Engineer: This site on bacterial thioredoxin mixes exposed hydrophobic side chains with charged ones, so a binder has to cover greasy surface without stranding charges away from water.

The target is: MQKTFTIDQTFFTGKEAFDWLMQESDQLIIVKFVAPYCPSCETLKPVLHQIAEENTGKLHLVELDMSEEPELAINFGVRSAPTVVLLKHQQTLAQIAGLKPKKQYTEMIQSAL

The starting minibinder is: SFEALVDELLRRIGERLKREGEYSFMAFVFNVSRVKKLIREEREALEGMSREELERLFLRERPLAARRAEEAARAAN

Co-folded model of the target and the binder:
């Protein structure tokens, strides 16, 4: 067993972690879809990291690379990177396509907590 | 190194798709996904190939959707 996931974790990567969270967590799940060679994805990384750190214990942040999981991206209607999807109780609450100001992410996340 | 060569070839996929009038973000994503899957499944074989062989393998394949459309067209005569 190479990975152990716990509900106390905030940061996750990959489909295995995502599937586990969808099954095991009642908290807000923030999915960040990224792609290779994506400067905007690199710009977004510290922004979402800071928001997640400020809300430890209230949410999970999962990074999914679209080139690793293209079918999953399609299932969510995600066609660009970066795209942020907010999920709770297996329902999509919001979807933010493209790089946006930090305030937009903060407001959307606060309303979904 | 193999990793550096793969990175170079992956970057060229986007340029090839644009040159051929086939570029979309999702076409690029699917092409990269195909190469990553091939590397996961056949790494030792790929590490044994010449640059020219890898170029043919990574840069000639069309997106799956385009290949399925061509197959459907051929089946219709």
């Amino acid at each position: 067993m190479q990975k152990t996931f716990t509900i106390d974790q905030t940061f996750f990567t990959g489909k295995e972690a995502f599937d586990w969270l969808m099954q095991e967590s009642d908290q807000l799940i923030i999915v960040k879809f990224v792609a290779p060679y994506c400067p905007s994805c690199e710009t977004l990384k510290p922004v979402l990291h800071q928001i997640a750190e400020e809300n430890t214990g209230k949410l999970h942040l999962v990074e999914l690379d679209m080139s690793e999981e293209p079918e999953l991206a399609i299932n969510f209607g995600v066609r660009s990177a970066p795209t942020v999807v907010l999920l709770k109780h297996q329902q999509t609450l919001a979807q933010i396509a493209g790089l946006k100001p930090k305030k937009q992410y903060t407001e959307m996340i606060q309303s979904a907590l | 190194s193999f990793e550096a060569l793969v990175d170079e070839l992956l970057r060229r996929i986007g340029e090839r798709l644009k040159r051929e009038g086939e570029y979309s973000f999702m076409a690029f994503v699917f092409n990269v996904s195909r190469v990553k899957k091939l590397i996961r499944e056949e790494r030792e074989a790929l590490e044994g190939m010449s640059r020219e062989e890898l170029e043919r393998l990574f840069l000639r394949e069309r997106p799956l959707a385009a290949r399925r459309a061509e197959e459907a067209a051929r089946a219709a005569n």

Analyst: Every structure and binding effect discussed here is a computed prediction, not a measurement. Each design is compared with the template, the best binder so far.

Engineer: What does L17K, in binder helix 1, do?

Analyst: Computed binding goes down. Neither leucine nor lysine steadily touches the target. Binder Lys18 gains contact with target Tyr37, but binder Asp7 loses its hydrogen bond to that tyrosine, and Leu10 and Phe28 come away from it, suggesting an indirect effect.

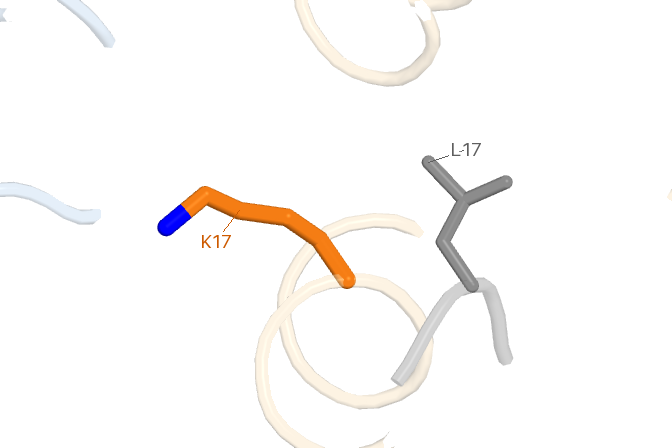
L17K is shown with no target residue near enough to draw; close-ups have old side chains gray, new ones orange and target residues blue. In every panel, a dashed line is a polar contact in that particular model; the description keeps to bonds found in a majority of the models.

Engineer: And R11D, in the same helix?

Analyst: It is predicted to bind worse. Aspartate touches target Tyr37 as arginine does, but binder Asp7 loses its hydrogen bond there and Leu10 its contact. A second acid one turn from Asp7 may disturb that arrangement.

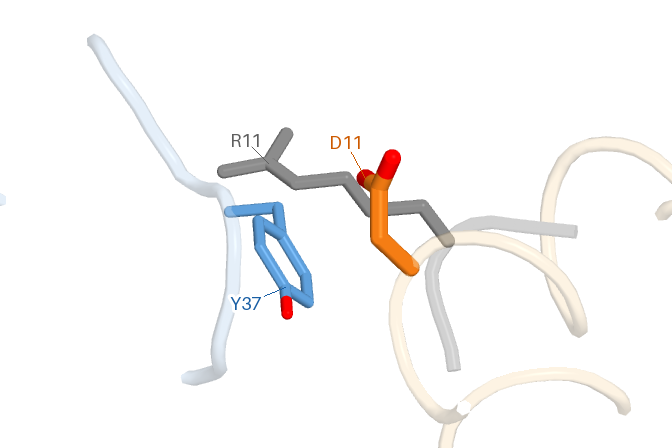
R11D is shown with target Tyr37.

Engineer: How about M26E with V29L, in helix 2?

Analyst: Predicted affinity decreases sharply. In the template, both binder residues lie against target Met66, and Met26 also meets target Arg79. The new design cannot be placed reliably. Burying a charge or crowding position 29 could be responsible, but the swaps are not separated.

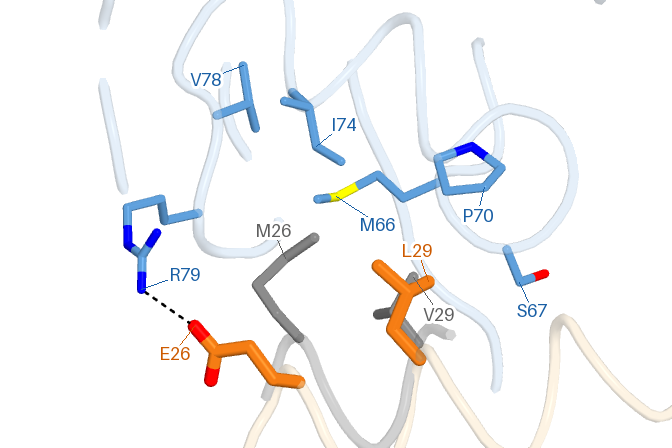
M26E and V29L are shown with target Met66, Ser67, Ile74 and Arg79.

Engineer: What about V29T with S33Y, a turn apart?

Analyst: This design is far inferior by the score, and its position on the target is uncertain. In the template, binder Val29 touches target Met66, while binder Ser33 hydrogen-bonds to the backbone of target Ser67. Threonine adds polarity and tyrosine adds bulk; either might spoil a close fit.

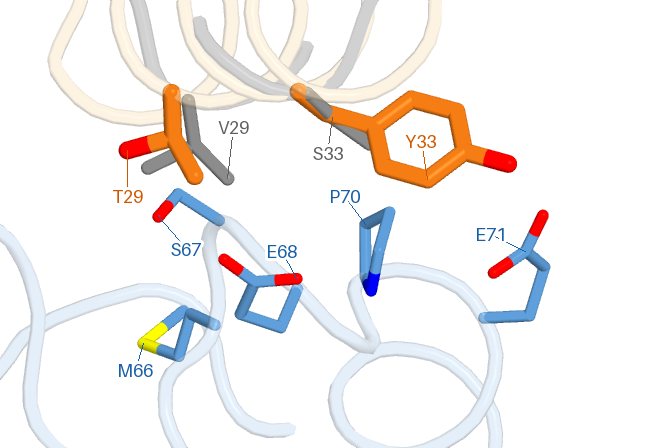
V29T and S33Y are shown with target Met66, Ser67, Glu68 and Pro70.

Engineer: What comes of F28W, in helix 2?

Analyst: Computed binding is about level, so the template stays. Phenylalanine touches target Tyr37, and the larger tryptophan also reaches target Ala35 and Pro36, without evident benefit.

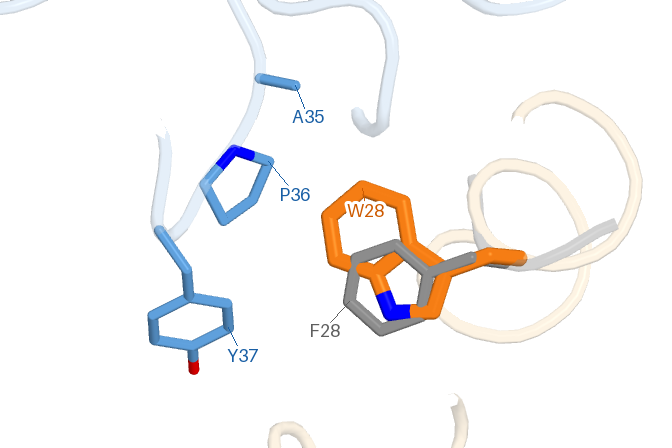
F28W is shown with target Ala35, Pro36 and Tyr37.

Engineer: And N31M, further along that helix?

Analyst: Predicted affinity increases, and this design becomes the template. Neither side chain has a lasting target contact. Elsewhere, binder Phe30 reaches target Glu71, and Ala72 and Ala76 of binder helix 3 meet target Ile74, though binder Lys36 no longer rests against target Ser67. Methionine may alter how the helices settle together.

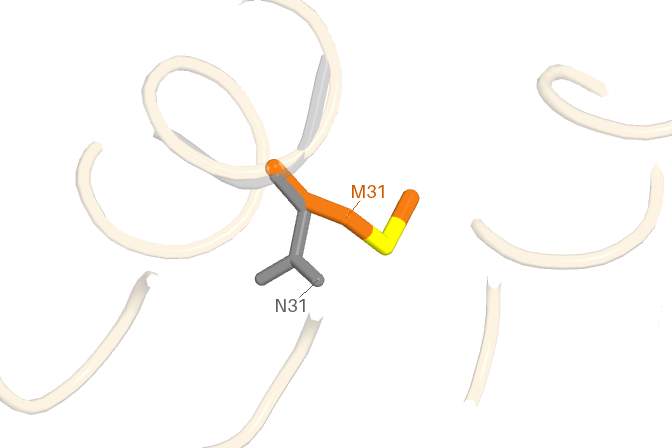
N31M is shown with no target residue near enough to draw.

Engineer: How does G14R with L17K, in helix 1, fare?

Analyst: Predicted affinity is about unchanged, and the pair is not kept. Unlike glycine, binder Arg14 touches target Tyr37 and hydrogen-bonds to its backbone, while position 17 stays out of steady contact. Binder Ala72 and Ala76 leave target Ile74, perhaps offsetting the gain.

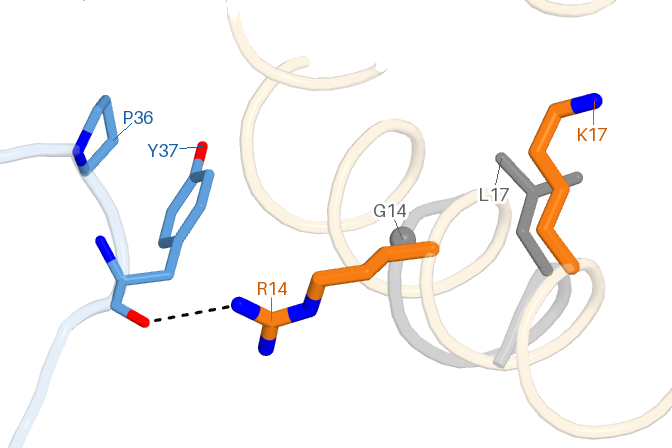
G14R and L17K are shown with target Pro36 and Tyr37.

Engineer: What about K36T, in helix 2?

Analyst: Computed binding goes down steeply. The lysine forms salt bridges with target Asp65 and Glu68 and a hydrogen bond with target Ser67. Short, neutral threonine only grazes Glu68, so both reach and positive charge probably matter.

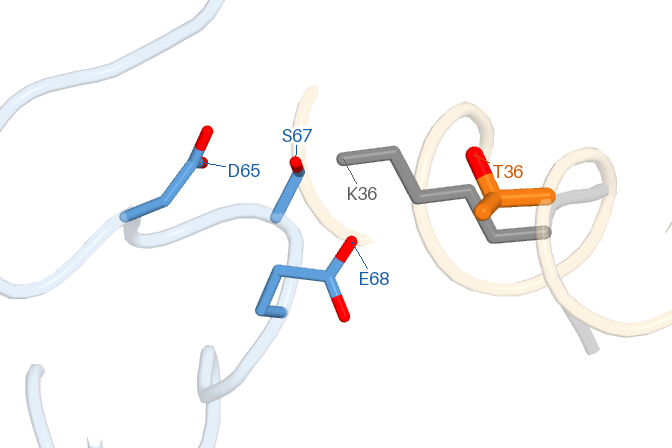
K36T is shown with target Asp65, Ser67 and Glu68.

Engineer: And L17K in helix 1 with R62Y in helix 3?

Analyst: The design is superior by the score, and both swaps join N31M in the template. Neither position holds a target contact before or after, so contacts do not explain it. L17K alone is unfavorable on the starting binder, which hints at Tyr62, but the template differs and R62Y is never isolated.

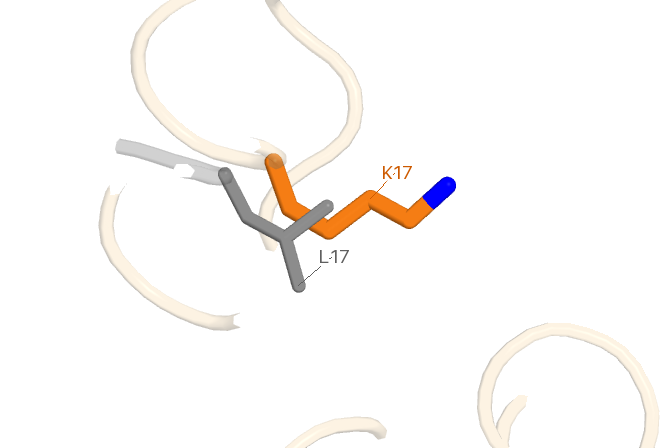
L17K is shown with no target residue within drawing range.

Engineer: What does L10W do in helix 1?

Analyst: It gives a poorer predicted binder. Leucine rests against target Tyr37, whereas tryptophan finds no stable contact, and binder Asp7 also lets go of the tyrosine. The large ring may not fit there.

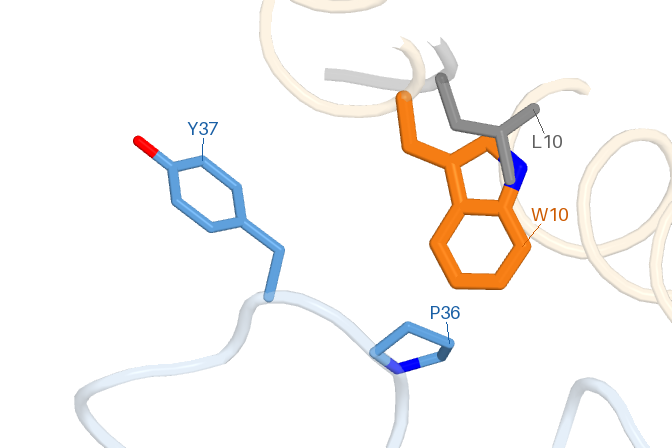
L10W is shown with target Pro36 and Tyr37.

Engineer: How about F30Y with R40E, in helix 2?

Analyst: Predicted affinity decreases. Binder Tyr30 keeps phenylalanine's contacts with target Pro70, Glu71 and Ile74, but position 40 loses its salt bridge to target Glu68. The charge reversal is the likelier cause, although the added hydroxyl could contribute.

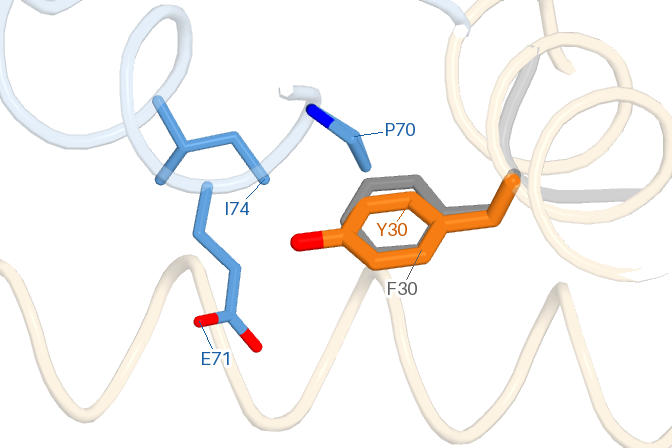
F30Y is shown with target Pro70, Glu71 and Ile74.

Engineer: And N77E, at the binder's tail?

Analyst: Computed binding hardly moves, and the template stands. Asparagine only brushes target Arg79, and glutamate forms no lasting contact despite its complementary charge, possibly because the chain end is mobile.

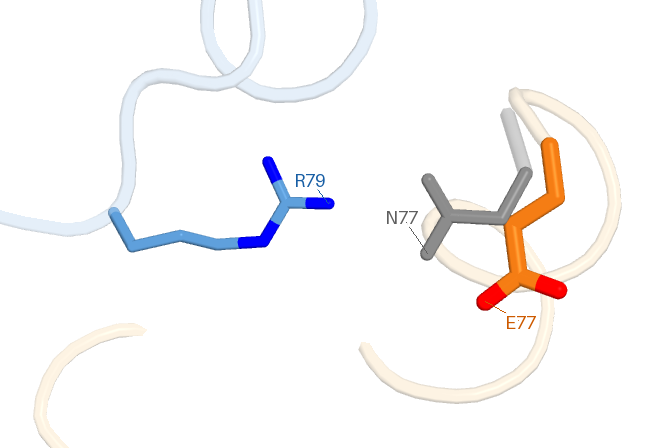
N77E is shown with target Arg79.

Engineer: What comes of V32T, in helix 2?

Analyst: It is predicted to bind worse. Both side chains touch target Ser67, but binder Val29 loses its contact with that serine. Since threonine is shaped much like valine, the added polarity is the probable cost.

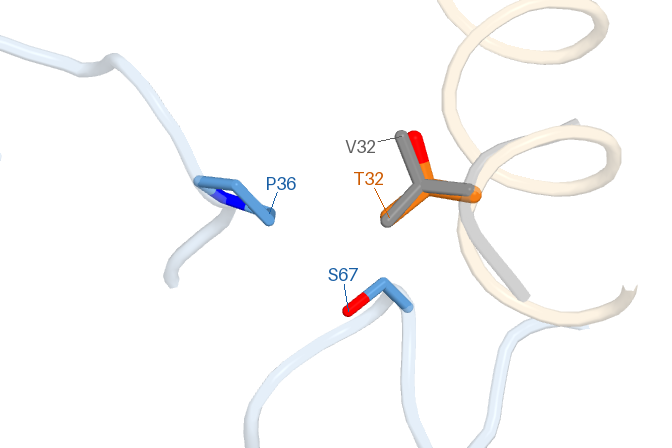
V32T is shown with target Pro36 and Ser67.

Engineer: What about F25Y, early in that helix?

Analyst: Computed binding goes down. Phenylalanine nestles among target Ala35, Met66, Arg79, Ser80 and Ala81; tyrosine keeps only Arg79 and Ser80. The hydroxyl seems to keep the ring out of the hydrophobic part of this pocket.

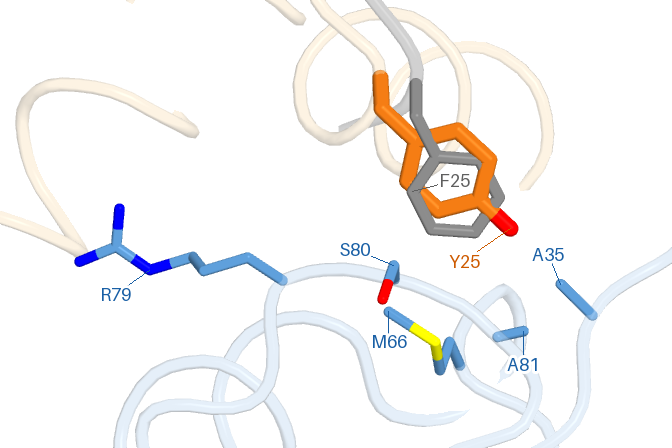
F25Y is shown with target Ala35, Met66, Arg79, Ser80 and Ala81.

Engineer: And D7V in helix 1 with F30V in helix 2?

Analyst: That is a much poorer predicted binder. Binder Val7 touches target Tyr37 without aspartate's hydrogen bond, and binder Leu10 loses its contact. Where binder Phe30 spans target Pro70, Glu71 and Ile74, valine scarcely reaches Pro70. Both swaps may contribute.

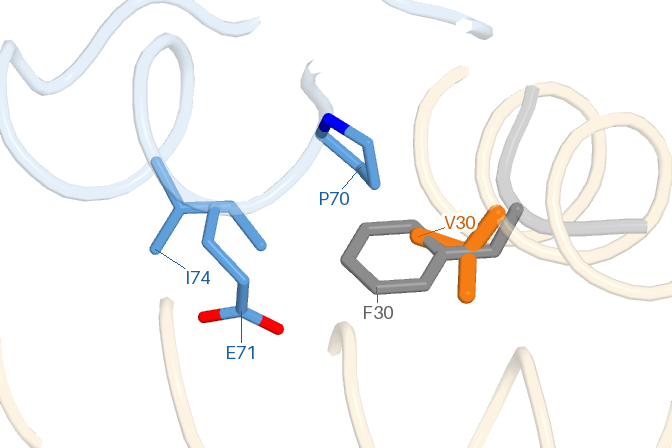
F30V is shown with target Pro70, Glu71 and Ile74.

Engineer: How does M26I with V32R, in helix 2, fare?

Analyst: It is predicted to bind far worse. In the template, binder Met26 lies across target Met66, Ile74 and Arg79, and binder Val32 meets target Ser67. No dependable placement emerges after the swaps, so a misfit of branched isoleucine or long, charged arginine is only a guess.

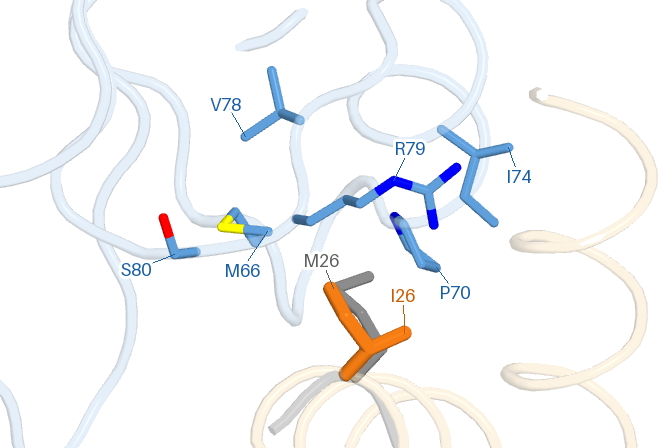
M26I is shown with target Met66, Ile74, Val78 and Arg79.

Engineer: What about F28I with F30E, in the same helix?

Analyst: Predicted affinity decreases greatly. Binder Ile28 retains the contact with target Tyr37, but binder Glu30 gives up target Glu71 and Ile74 and only skims Pro70. Binder Leu10 and Met26 also lose target Tyr37 and Ile74, respectively. An acid plausibly suits neither this greasy patch nor Glu71, though F28I may share the blame.

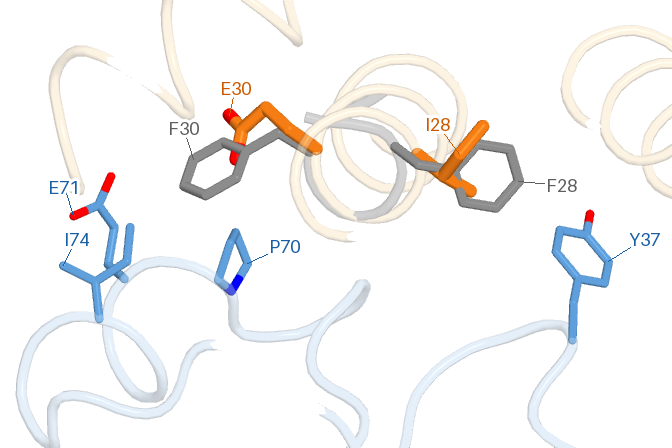
F28I and F30E are shown with target Tyr37, Pro70, Glu71 and Ile74.

Engineer: And V29F, between those positions?

Analyst: The design is far inferior by the score. Valine sits against target Met66 and Ser67; phenylalanine keeps Ser67 but trades Met66 for target Ala35, Pro36 and Tyr37. Binder Leu10, Phe25 and Ser33 lose packing against target Tyr37, Ala35 and Ser67, respectively, suggesting that the ring displaces its neighbors.

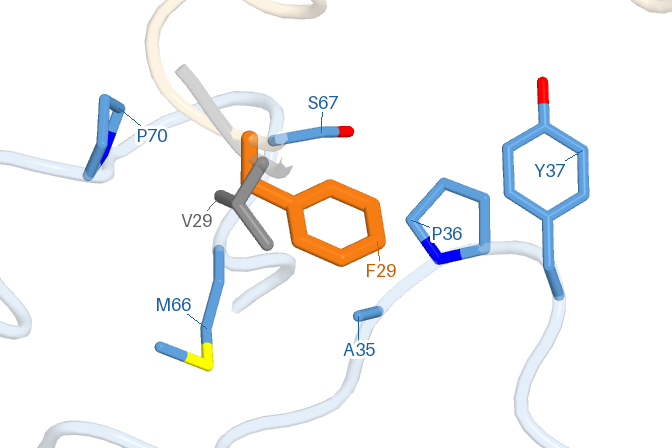
V29F is shown with target Ala35, Pro36, Tyr37, Met66 and Ser67.

Engineer: Which design is best overall?

Analyst: The one carrying L17K, N31M and R62Y, which is predicted to bind far better than the start, although none of those residues steadily touches the target. Its interface is modelled confidently and includes a salt bridge from binder Arg68 to target Glu71.

Its sequence is: SFEALVDELLRRIGERKKREGEYSFMAFVFMVSRVKKLIREEREALEGMSREELERLFLREYPLAARRAEEAARAAN

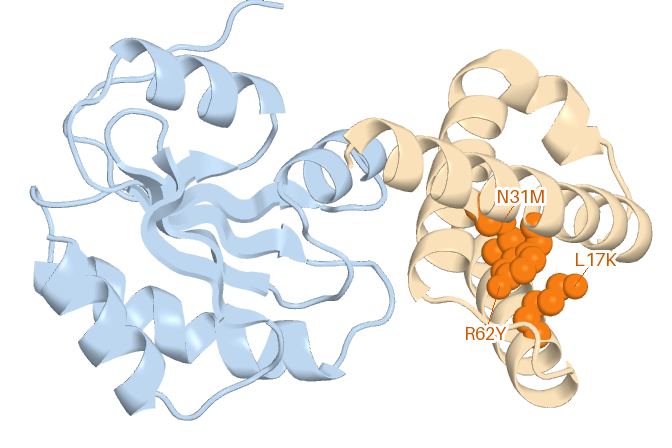
The final complex has the target pale blue, the binder pale orange and side chains that differ from the start as orange spheres.

Engineer: So what does this target want from a binder?

Analyst: The predictions favor a closely fitted hydrophobic face on binder helix 2: Phe25 in the pocket by target Met66, flexible Met26 and small Val29 beside it, and an aromatic ring at position 30 over target Pro70 and Ile74. Compact binder Val32 and Ser33 sit against target Ser67, while long, positive Lys36 and Arg40 meet the target's acidic patch at Asp65 and Glu68. Binder Asp7, Leu10, Arg11 and Phe28 surround target Tyr37, with tryptophan tolerated at 28.

They disfavor extra bulk at binder positions 10 and 29, hydroxyls at 25 and 32, an acid at 11 and a short, neutral residue at 36. The preferences at 7, 26, 30, 33 and 40 are less certain because they rest on paired swaps. Overall, the predictions favor preserving the contact face and seeking gains in the positions that support it.